# Tuning a nanobody against YybR

The target was YybR, a putative helix-turn-helix transcriptional regulator from Pseudomonadota. Its binding site was mostly helical, a patch of aliphatic side chains bordered by glutamates and an arginine.

Target sequence: MARRDAAEKLIADWGRGNVLAAECPSRAVLGHLTSRWGTLVMVALATGPHRFAQLRRRIGGVSERMLSQVLKDLEADGFVLREARAVVPPHVDYSLTPLGEEAAVHVIALVGWIEENLPRIPHARADAAGTAV

Starting nanobody: QVQLVESGGGLVQAGGSLRLSCVVSGSDLFVYNVGWYRQAPGKQRELVAAITVTDKTNYVDSVKGRFTISKDNAKKTVYLQMNSLKPEDTADYFCNLTVVLGLGDEVWGQGTQVTVSS

In silico complex, binder last:
């Protein structure tokens, strides 16, 4: 009885941070990390610092507006550091914070698992076969 | 600038062992899928062993059970333990890094020569 009550309290304490709740703060952070552009930014910055133009060029297909918004969200989450360099010419570097590097490990692991298991994911196989038309 | 330096090659008798190392500088290792490749004179470069960002490993059939790929993210180093070496394993061995999702060019090292004498 007492052990189950303690476990139930731990689960209840986590309920406010539950990603299944529509307004959970964890859901917002999850959305930033796992969005189309957020994932690509995290992976790119895991290889080192980038200027805005380098990120846009490397990722490809992202608009300036979208990339700027993603970087702002990831900076606000504490994953990305924006540094204005006092050099000639002046420029801005983006990099992962230590917290961002911790998050990137998990993001990259998810991406890697997906790539390794594409043959086992029926929807991905059906789409690949359909593109041969 | 991401750079790779291979080491550990040399001359060894058939049946012997070597451990190759690939040290990464200018980046963390955890973001890369890593492959060891080899190229014998007059031959095409072939994949020998691979380790993914999730530590899944793959080997070409001719080295299964004899070679082991591993990595140490803290030391930014990838290893290829090569046991029961055969003269047919004689080649230049190269380390290769690729970022997941195809984000960026492959990175290659300069290679290290392995020679197996009978």

Every structure and binding effect described here was computed, not measured. Residues are numbered sequentially along each chain, without an antibody numbering scheme.

In the starting model, the binder's CDR1 lay against target A46, T47 and the helix face from A104 to I108. CDR2 met that helix farther along, reaching E116, while CDR3 covered L40, V43 and V111 and reached R58 and E115. Each variant was built on and compared with the best design so far, called the reference.

## 1. F30Y + V100P + L103P

The F30Y + V100P + L103P variant showed poorer predicted binding. In CDR1, Y30 kept the phenylalanine's packing on target A104, V105 and I108 but lost A46. In CDR3, P100 traded target V43 for G112. L103 had packed on target L40, V43 and R58 and hydrogen-bonded to R58 through its backbone, whereas proline only grazed that arginine. This loss of cover was a plausible cause, though the changes could not be separated.

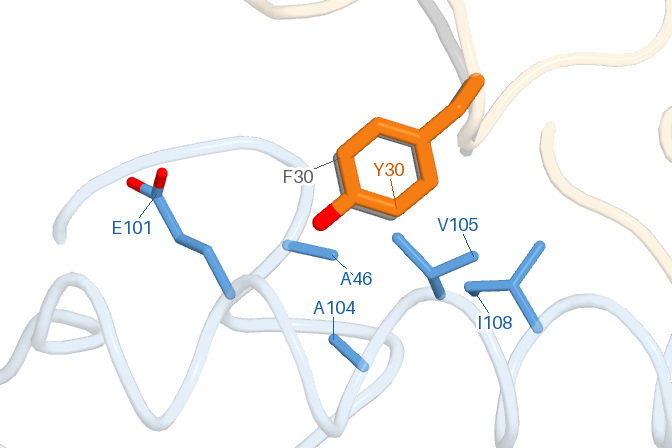
F30Y near target A46, E101, A104, V105 and I108, with the old side chain gray, the new one orange and target residues blue. Throughout, dashed lines are the polar contacts of just the one model drawn; the discussion ignores those that don't recur across predictions.

## 2. L103H

Here L103H lowered predicted binding. Histidine made no lasting contact where leucine had covered target L40, V43 and R58, and the binder's L101 also slipped off L40. New polar links, from binder N33 to target E115 and binder D105 to target R58, apparently did not repay the exposure of that hydrophobic surface.

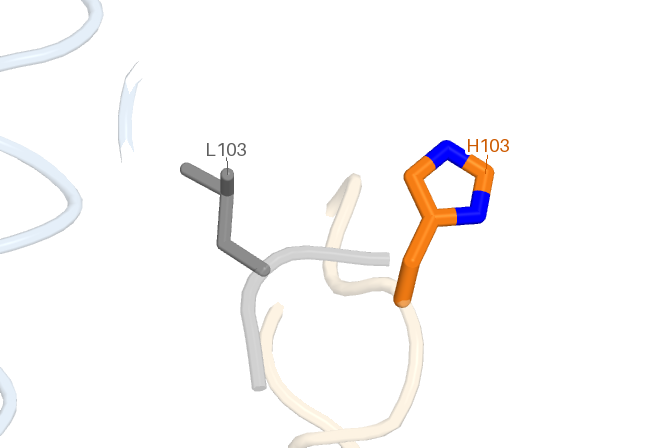
L103H, with the old binder laid onto the new pose and no target residue close enough to draw.

## 3. D28N + V31P + V100P

The predicted effect of D28N + V31P + V100P on binding was favorable. The binder's D28 had sat near target E101, one negative charge beside another, and neutral asparagine replaced that pairing with a hydrogen bond. P31 kept the valine's contacts with target A46, T47 and I108. P100 left target V43 and lay against V111, G112 and E115, while neighboring L101 gained packing on I114 and E115.

Relief of repulsion was an attractive explanation, but the prolines may also have helped shape their loops. All three changes went into the new reference.

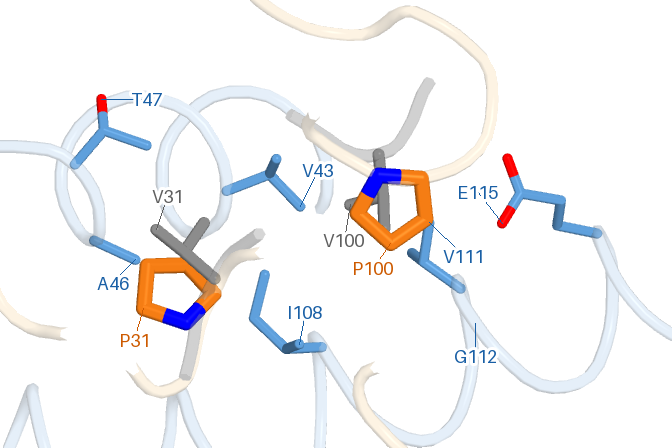
V31P and V100P among target V43, A46, T47, I108, V111, G112 and E115.

## 4. F30Y + G102F + L103H

Once F30Y + G102F + L103H was introduced, the binder was predicted to grip more tightly than the reference. Y30 kept the phenylalanine's packing and added a hydrogen bond to target E101, a natural partner for a tyrosine hydroxyl. At the binder's position 102, where glycine had made no stable contact, phenylalanine settled against target L40, V43, A44, R58 and I59.

H103 gave up the leucine's contacts with L40 and V43 and only brushed E115. That change had been costly alone, but F102 now covered the same surface, which probably made leucine dispensable. This variant became the reference.

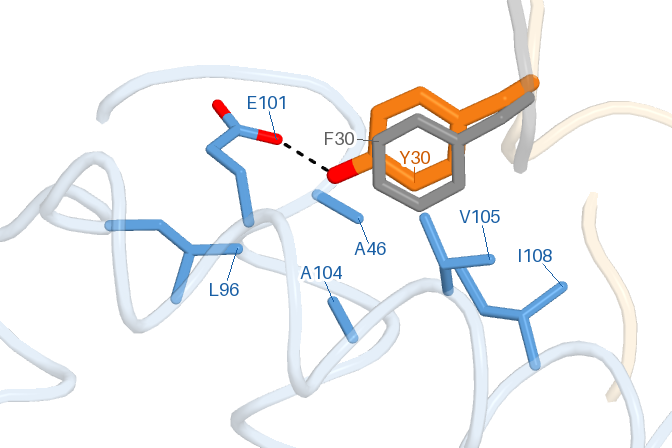
F30Y beside target A46, L96, E101, A104, V105 and I108.

## 5. P100Y

With P100Y, the binder held the target much less firmly in the prediction. Proline had only skimmed target V43, V111 and E115. Tyrosine packed on E115, but the backbone hydrogen bond from binder L101 to that glutamate disappeared, as did the Y30 bond to target E101 and V99 packing on target T47. Such scattered losses suggested that the large ring had disturbed the seating of the loops.

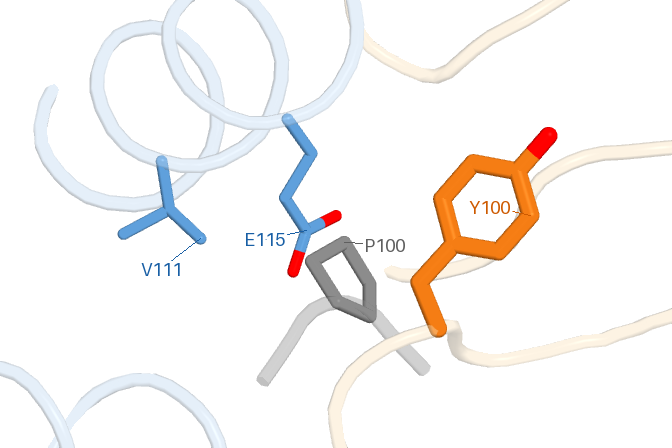
P100Y next to target V111 and E115.

## 6. P31V

The P31V variant showed essentially unchanged predicted binding. Valine kept the proline's contacts with target A46 and T47 and added I108. Binder N28 gained a hydrogen bond to the A46 backbone, while Y30 lost its hold on target E101. Either compact, nonpolar residue seemed to fit, so proline was unlikely to have driven the gain in variant 3. The reference kept P31.

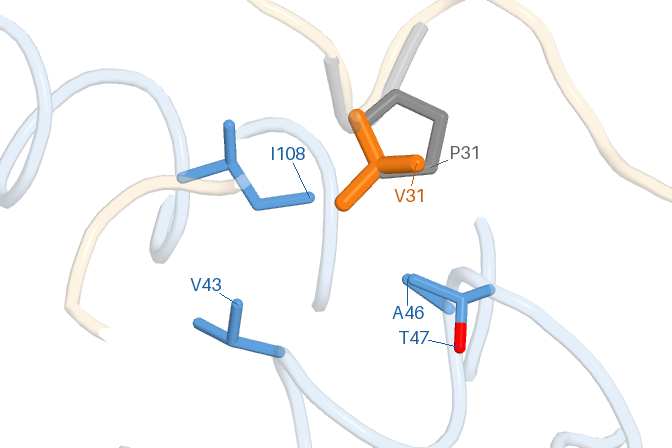
P31V near target V43, A46, T47 and I108.

## 7. S27N + N28H + Y32D

Here S27N + N28H + Y32D lowered predicted binding sharply. In the reference CDR1, S27 hydrogen-bonded to the backbone of target T47, N28 lay at the edge of E101, and Y32 packed on T47. The variant could not be placed reliably, so its contacts could not be read. Exchanging an aromatic ring for a short, charged side chain was one suspect among the three changes.

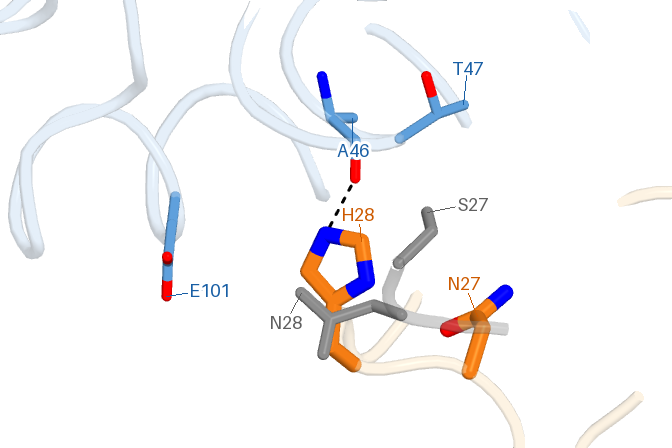
N28H and S27N with target A46, T47 and E101.

## 8. V99A

The computed effect of V99A on binding was strongly detrimental. Valine in CDR3 had packed on target T47, and alanine no longer made a steady contact. Over in CDR1, Y30 also lost target E101 and I108. This was a large response to trimming two methyl groups, suggesting that bulk at position 99 helped support the wider interface.

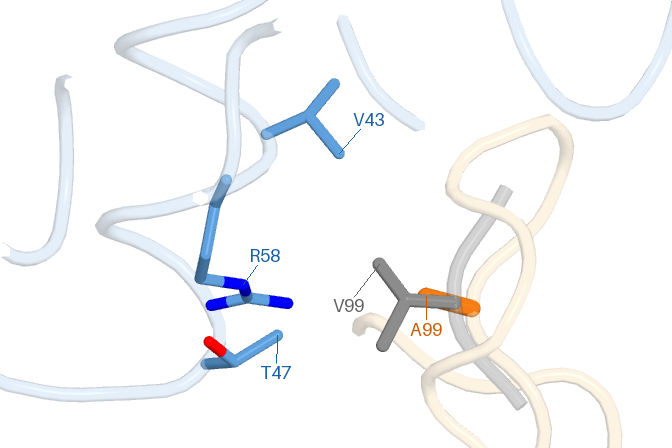
V99A near target V43, T47 and R58.

## 9. F102G

Once F102G was made, the binder was expected to grip more loosely than the reference. Glycine replaced none of the ring's packing on target L40, V43, A44, R58 and I59. Binder L101 also lost L40 and V99 lost T47, and modest gains elsewhere did not compensate. This reversal isolated a contribution from F102, most likely the burial of a largely hydrophobic patch.

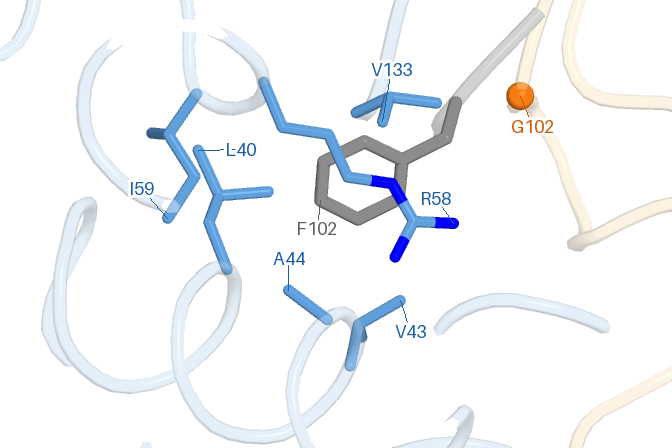
F102G with target L40, V43, A44, R58, I59 and V133.

## 10. Y30R + T54H + F102I

With Y30R + T54H + F102I, the modelled binder held the target far less firmly. No dependable pose emerged. The changes removed the binder's aromatic rings from the patches around target I108 and L40, along with the CDR2 threonine that packed on target A109 and G112 and hydrogen-bonded to E116. With all three loops altered, no single change could be blamed.

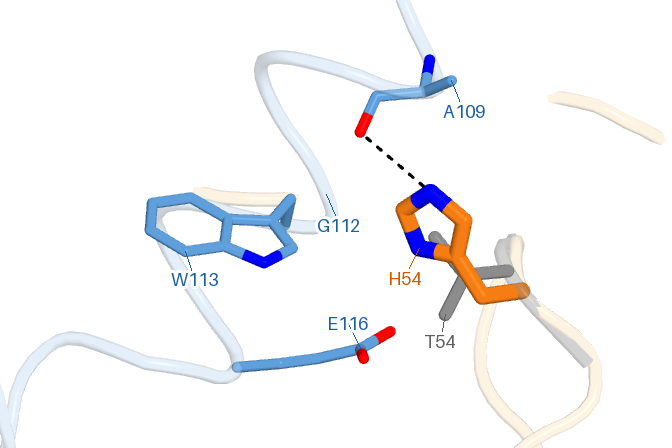
T54H beside target A109, G112, W113 and E116.

## 11. S27N + Y30F + T54S

The S27N + Y30F + T54S variant showed weaker predicted binding. N27 kept the serine's hydrogen bond to the target T47 backbone, added one to the A46 backbone and packed on T47. F30 retained the nonpolar contacts but, lacking a hydroxyl, lost target E101. S54 still hydrogen-bonded to target E116 but lost the threonine's packing on A109, G112 and E116. The missing hydroxyl and methyl group may together have outweighed the gains at position 27.

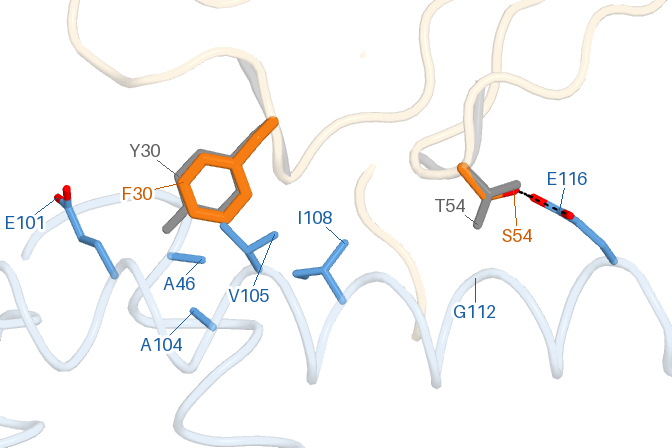
Y30F and T54S along target A46, E101, A104, V105, I108, G112 and E116.

## 12. Y32I

Here Y32I reduced predicted binding severely. Tyrosine had packed on target T47, and with isoleucine the complex could not be modelled with confidence. That modest contact did not explain so large a loss, although the ring may also have braced the binder's own loops. The result strengthened the suspicion about Y32D in variant 7.

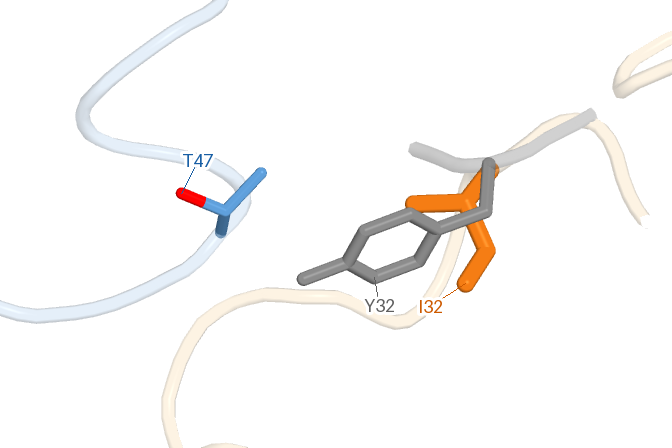
Y32I near target T47, with the variant laid onto the earlier design's pose.

## 13. Y30K + T54K + K56N

The predicted effect of Y30K + T54K + K56N on binding was severely detrimental. Binder K56 had only grazed target E116, but Y30 and T54 were well seated on the helix, beside E101 and E116 respectively. Lysines might have paired with those glutamates, yet no credible pose resulted. A flexible, charged chain was perhaps a poor substitute where the neighboring target surface was nonpolar.

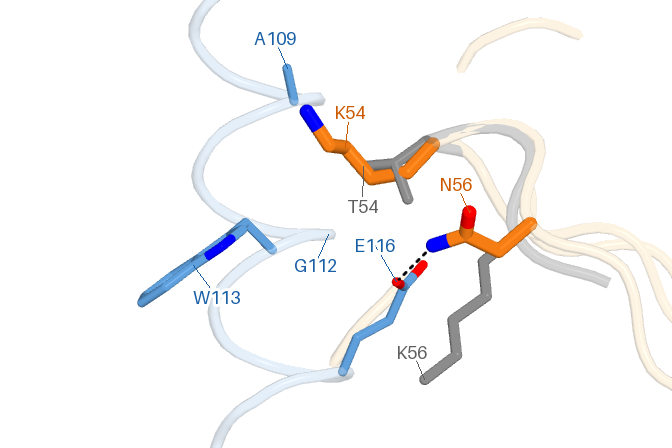
T54K and K56N near target A109, G112, W113 and E116.

## 14. S27I + T54K + L101M

Once S27I + T54K + L101M was introduced, the predicted grip was much looser than that of the reference. I27 lost the serine's hydrogen bond and only brushed target T47. K54 packed on target A109, W113 and E116, but lost G112 and the hydrogen bond to E116. M101 kept V111 and reached I114 and E115, giving up L40 and the backbone bond to E115. Each loop had thus lost a polar anchor, which the new packing apparently could not replace.

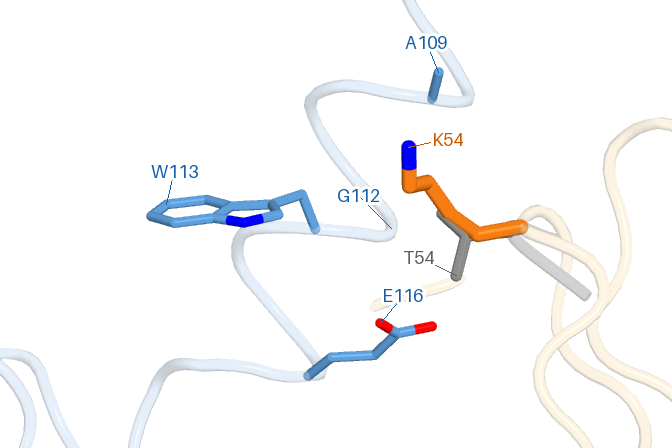
T54K against target A109, G112, W113 and E116.

## 15. Y30F + P31R + L101Y

With Y30F + P31R + L101Y, the binder was predicted to hold the target far less firmly. The pose was too uncertain to interpret. Besides removing the hydroxyl that bonded to target E101, the changes put larger, more polar residues where P31 had met target A46 and T47 and where L101 had bridged L40 and V111. Crowding at either place was possible.

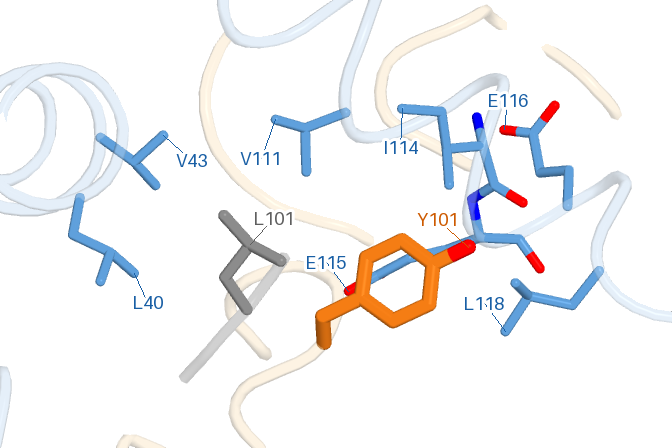
L101Y among target L40, V43, V111, I114, E115, E116 and L118, with the variant laid onto the earlier design's pose.

## 16. V99L

The V99L variant showed better predicted binding. Leucine kept the valine's contact with target T47 and extended to V43, while binder N28 gained hydrogen bonds to the backbone of A46 and T47. With alanine much worse than valine and leucine better, the series suggested a nonpolar space that the longer side chain filled more completely. L99 was carried into the new reference.

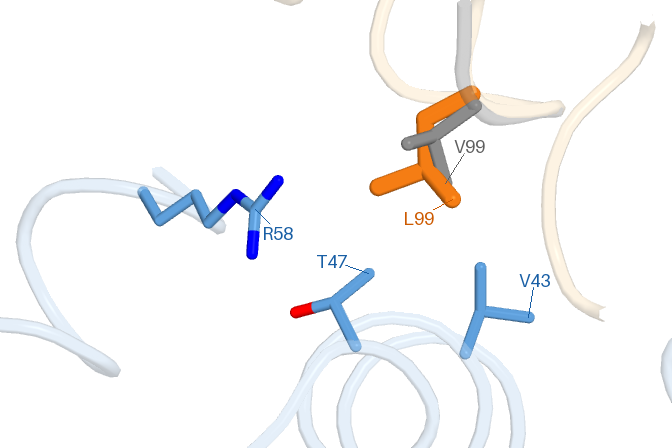
V99L near target V43, T47 and R58.

## 17. S27D + P31G + L101F

Here S27D + P31G + L101F greatly lowered predicted binding. No reliable placement was found. The changes put a charge where S27 had bonded to the target T47 backbone, removed the proline that packed on A46, T47 and I108, and set a rigid ring where leucine had fitted against L40 and V111. A floppier CDR1 or a crowded CDR3 could each have contributed.

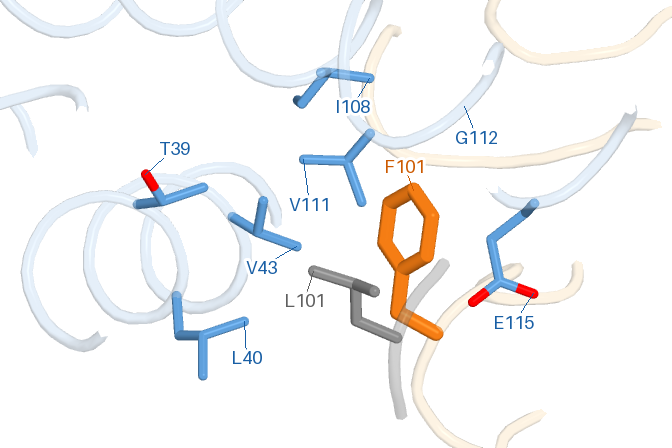
L101F among target T39, L40, V43, I108, V111, G112 and E115.

## 18. P31V + T54R + D105W

The computed effect of P31V + T54R + D105W on binding was strongly unfavorable. V31 matched the proline's contacts, and this change had earlier been neutral alone. R54 kept the threonine's packing, added target W113 and formed a salt bridge with E116. In CDR3, W105 still packed on target R58 but lost the aspartate's salt bridge to it. That loss, or the cost of confining a long arginine, may have mattered, but the contacts did not account for the size of the drop.

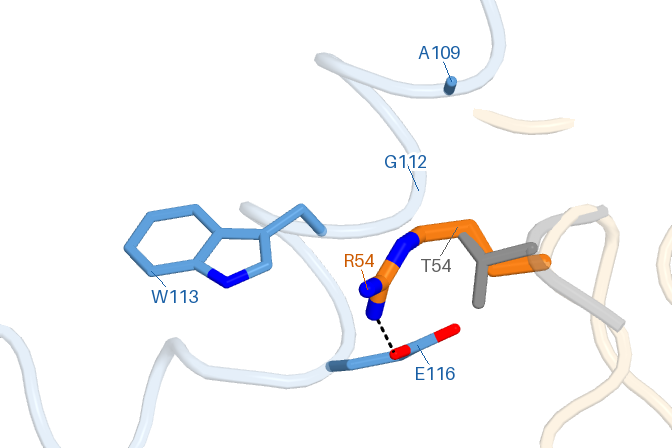
T54R beside target A109, G112, W113 and E116.

## The resulting design

Variant 16 was the best overall, with a confidently modelled interface and far better predicted binding than the start. It carried D28N + F30Y + V31P + V99L + V100P + G102F + L103H.

Final nanobody: QVQLVESGGGLVQAGGSLRLSCVVSGSNLYPYNVGWYRQAPGKQRELVAAITVTDKTNYVDSVKGRFTISKDNAKKTVYLQMNSLKPEDTADYFCNLTLPLFHGDEVWGQGTQVTVSS

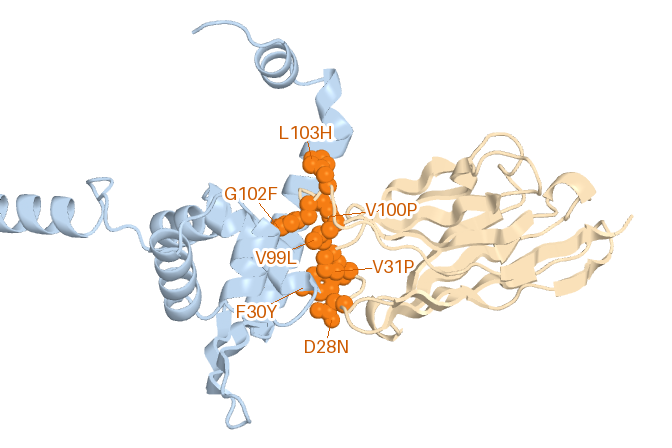
The whole final complex, with the target pale blue, the binder pale orange and side chains that differ from the start as orange spheres.

## What YybR asked of a binder

The predictions favored hydrophobic cover of the target surface formed by L40, V43, A44, T47 and I59. The clearest evidence supported leucine at binder position 99 and phenylalanine at 102, and shrinking either position was costly. Leucine at 103 helped before F102 arrived but appeared dispensable afterward. Position 100 accepted proline but not bulky tyrosine. L101 bridged target L40 and V111, and its replacements, always tested with other changes, all fared badly.

In CDR1, the models favored keeping tyrosine at 32 and a compact proline or valine at 31. Variants with several changes also pointed to tyrosine at 30, packing on the helix while bonding to target E101, and to neutral asparagine rather than aspartate at 28. The binder's S27 and N28 supplied hydrogen bonds to the target backbone around A46 and T47.

At the edges, the best model kept binder T52 and T54 bonded to target E116, and binder D105 paired with target R58. Threonine at 54 seemed well suited because it combined a hydroxyl with close packing. Every variant that placed lysine or arginine at 30 or 54 was predicted to bind far worse, albeit with other changes present, so the predictions favored meeting the target's glutamates with neutral hydrogen-bond donors and avoiding long cationic side chains there.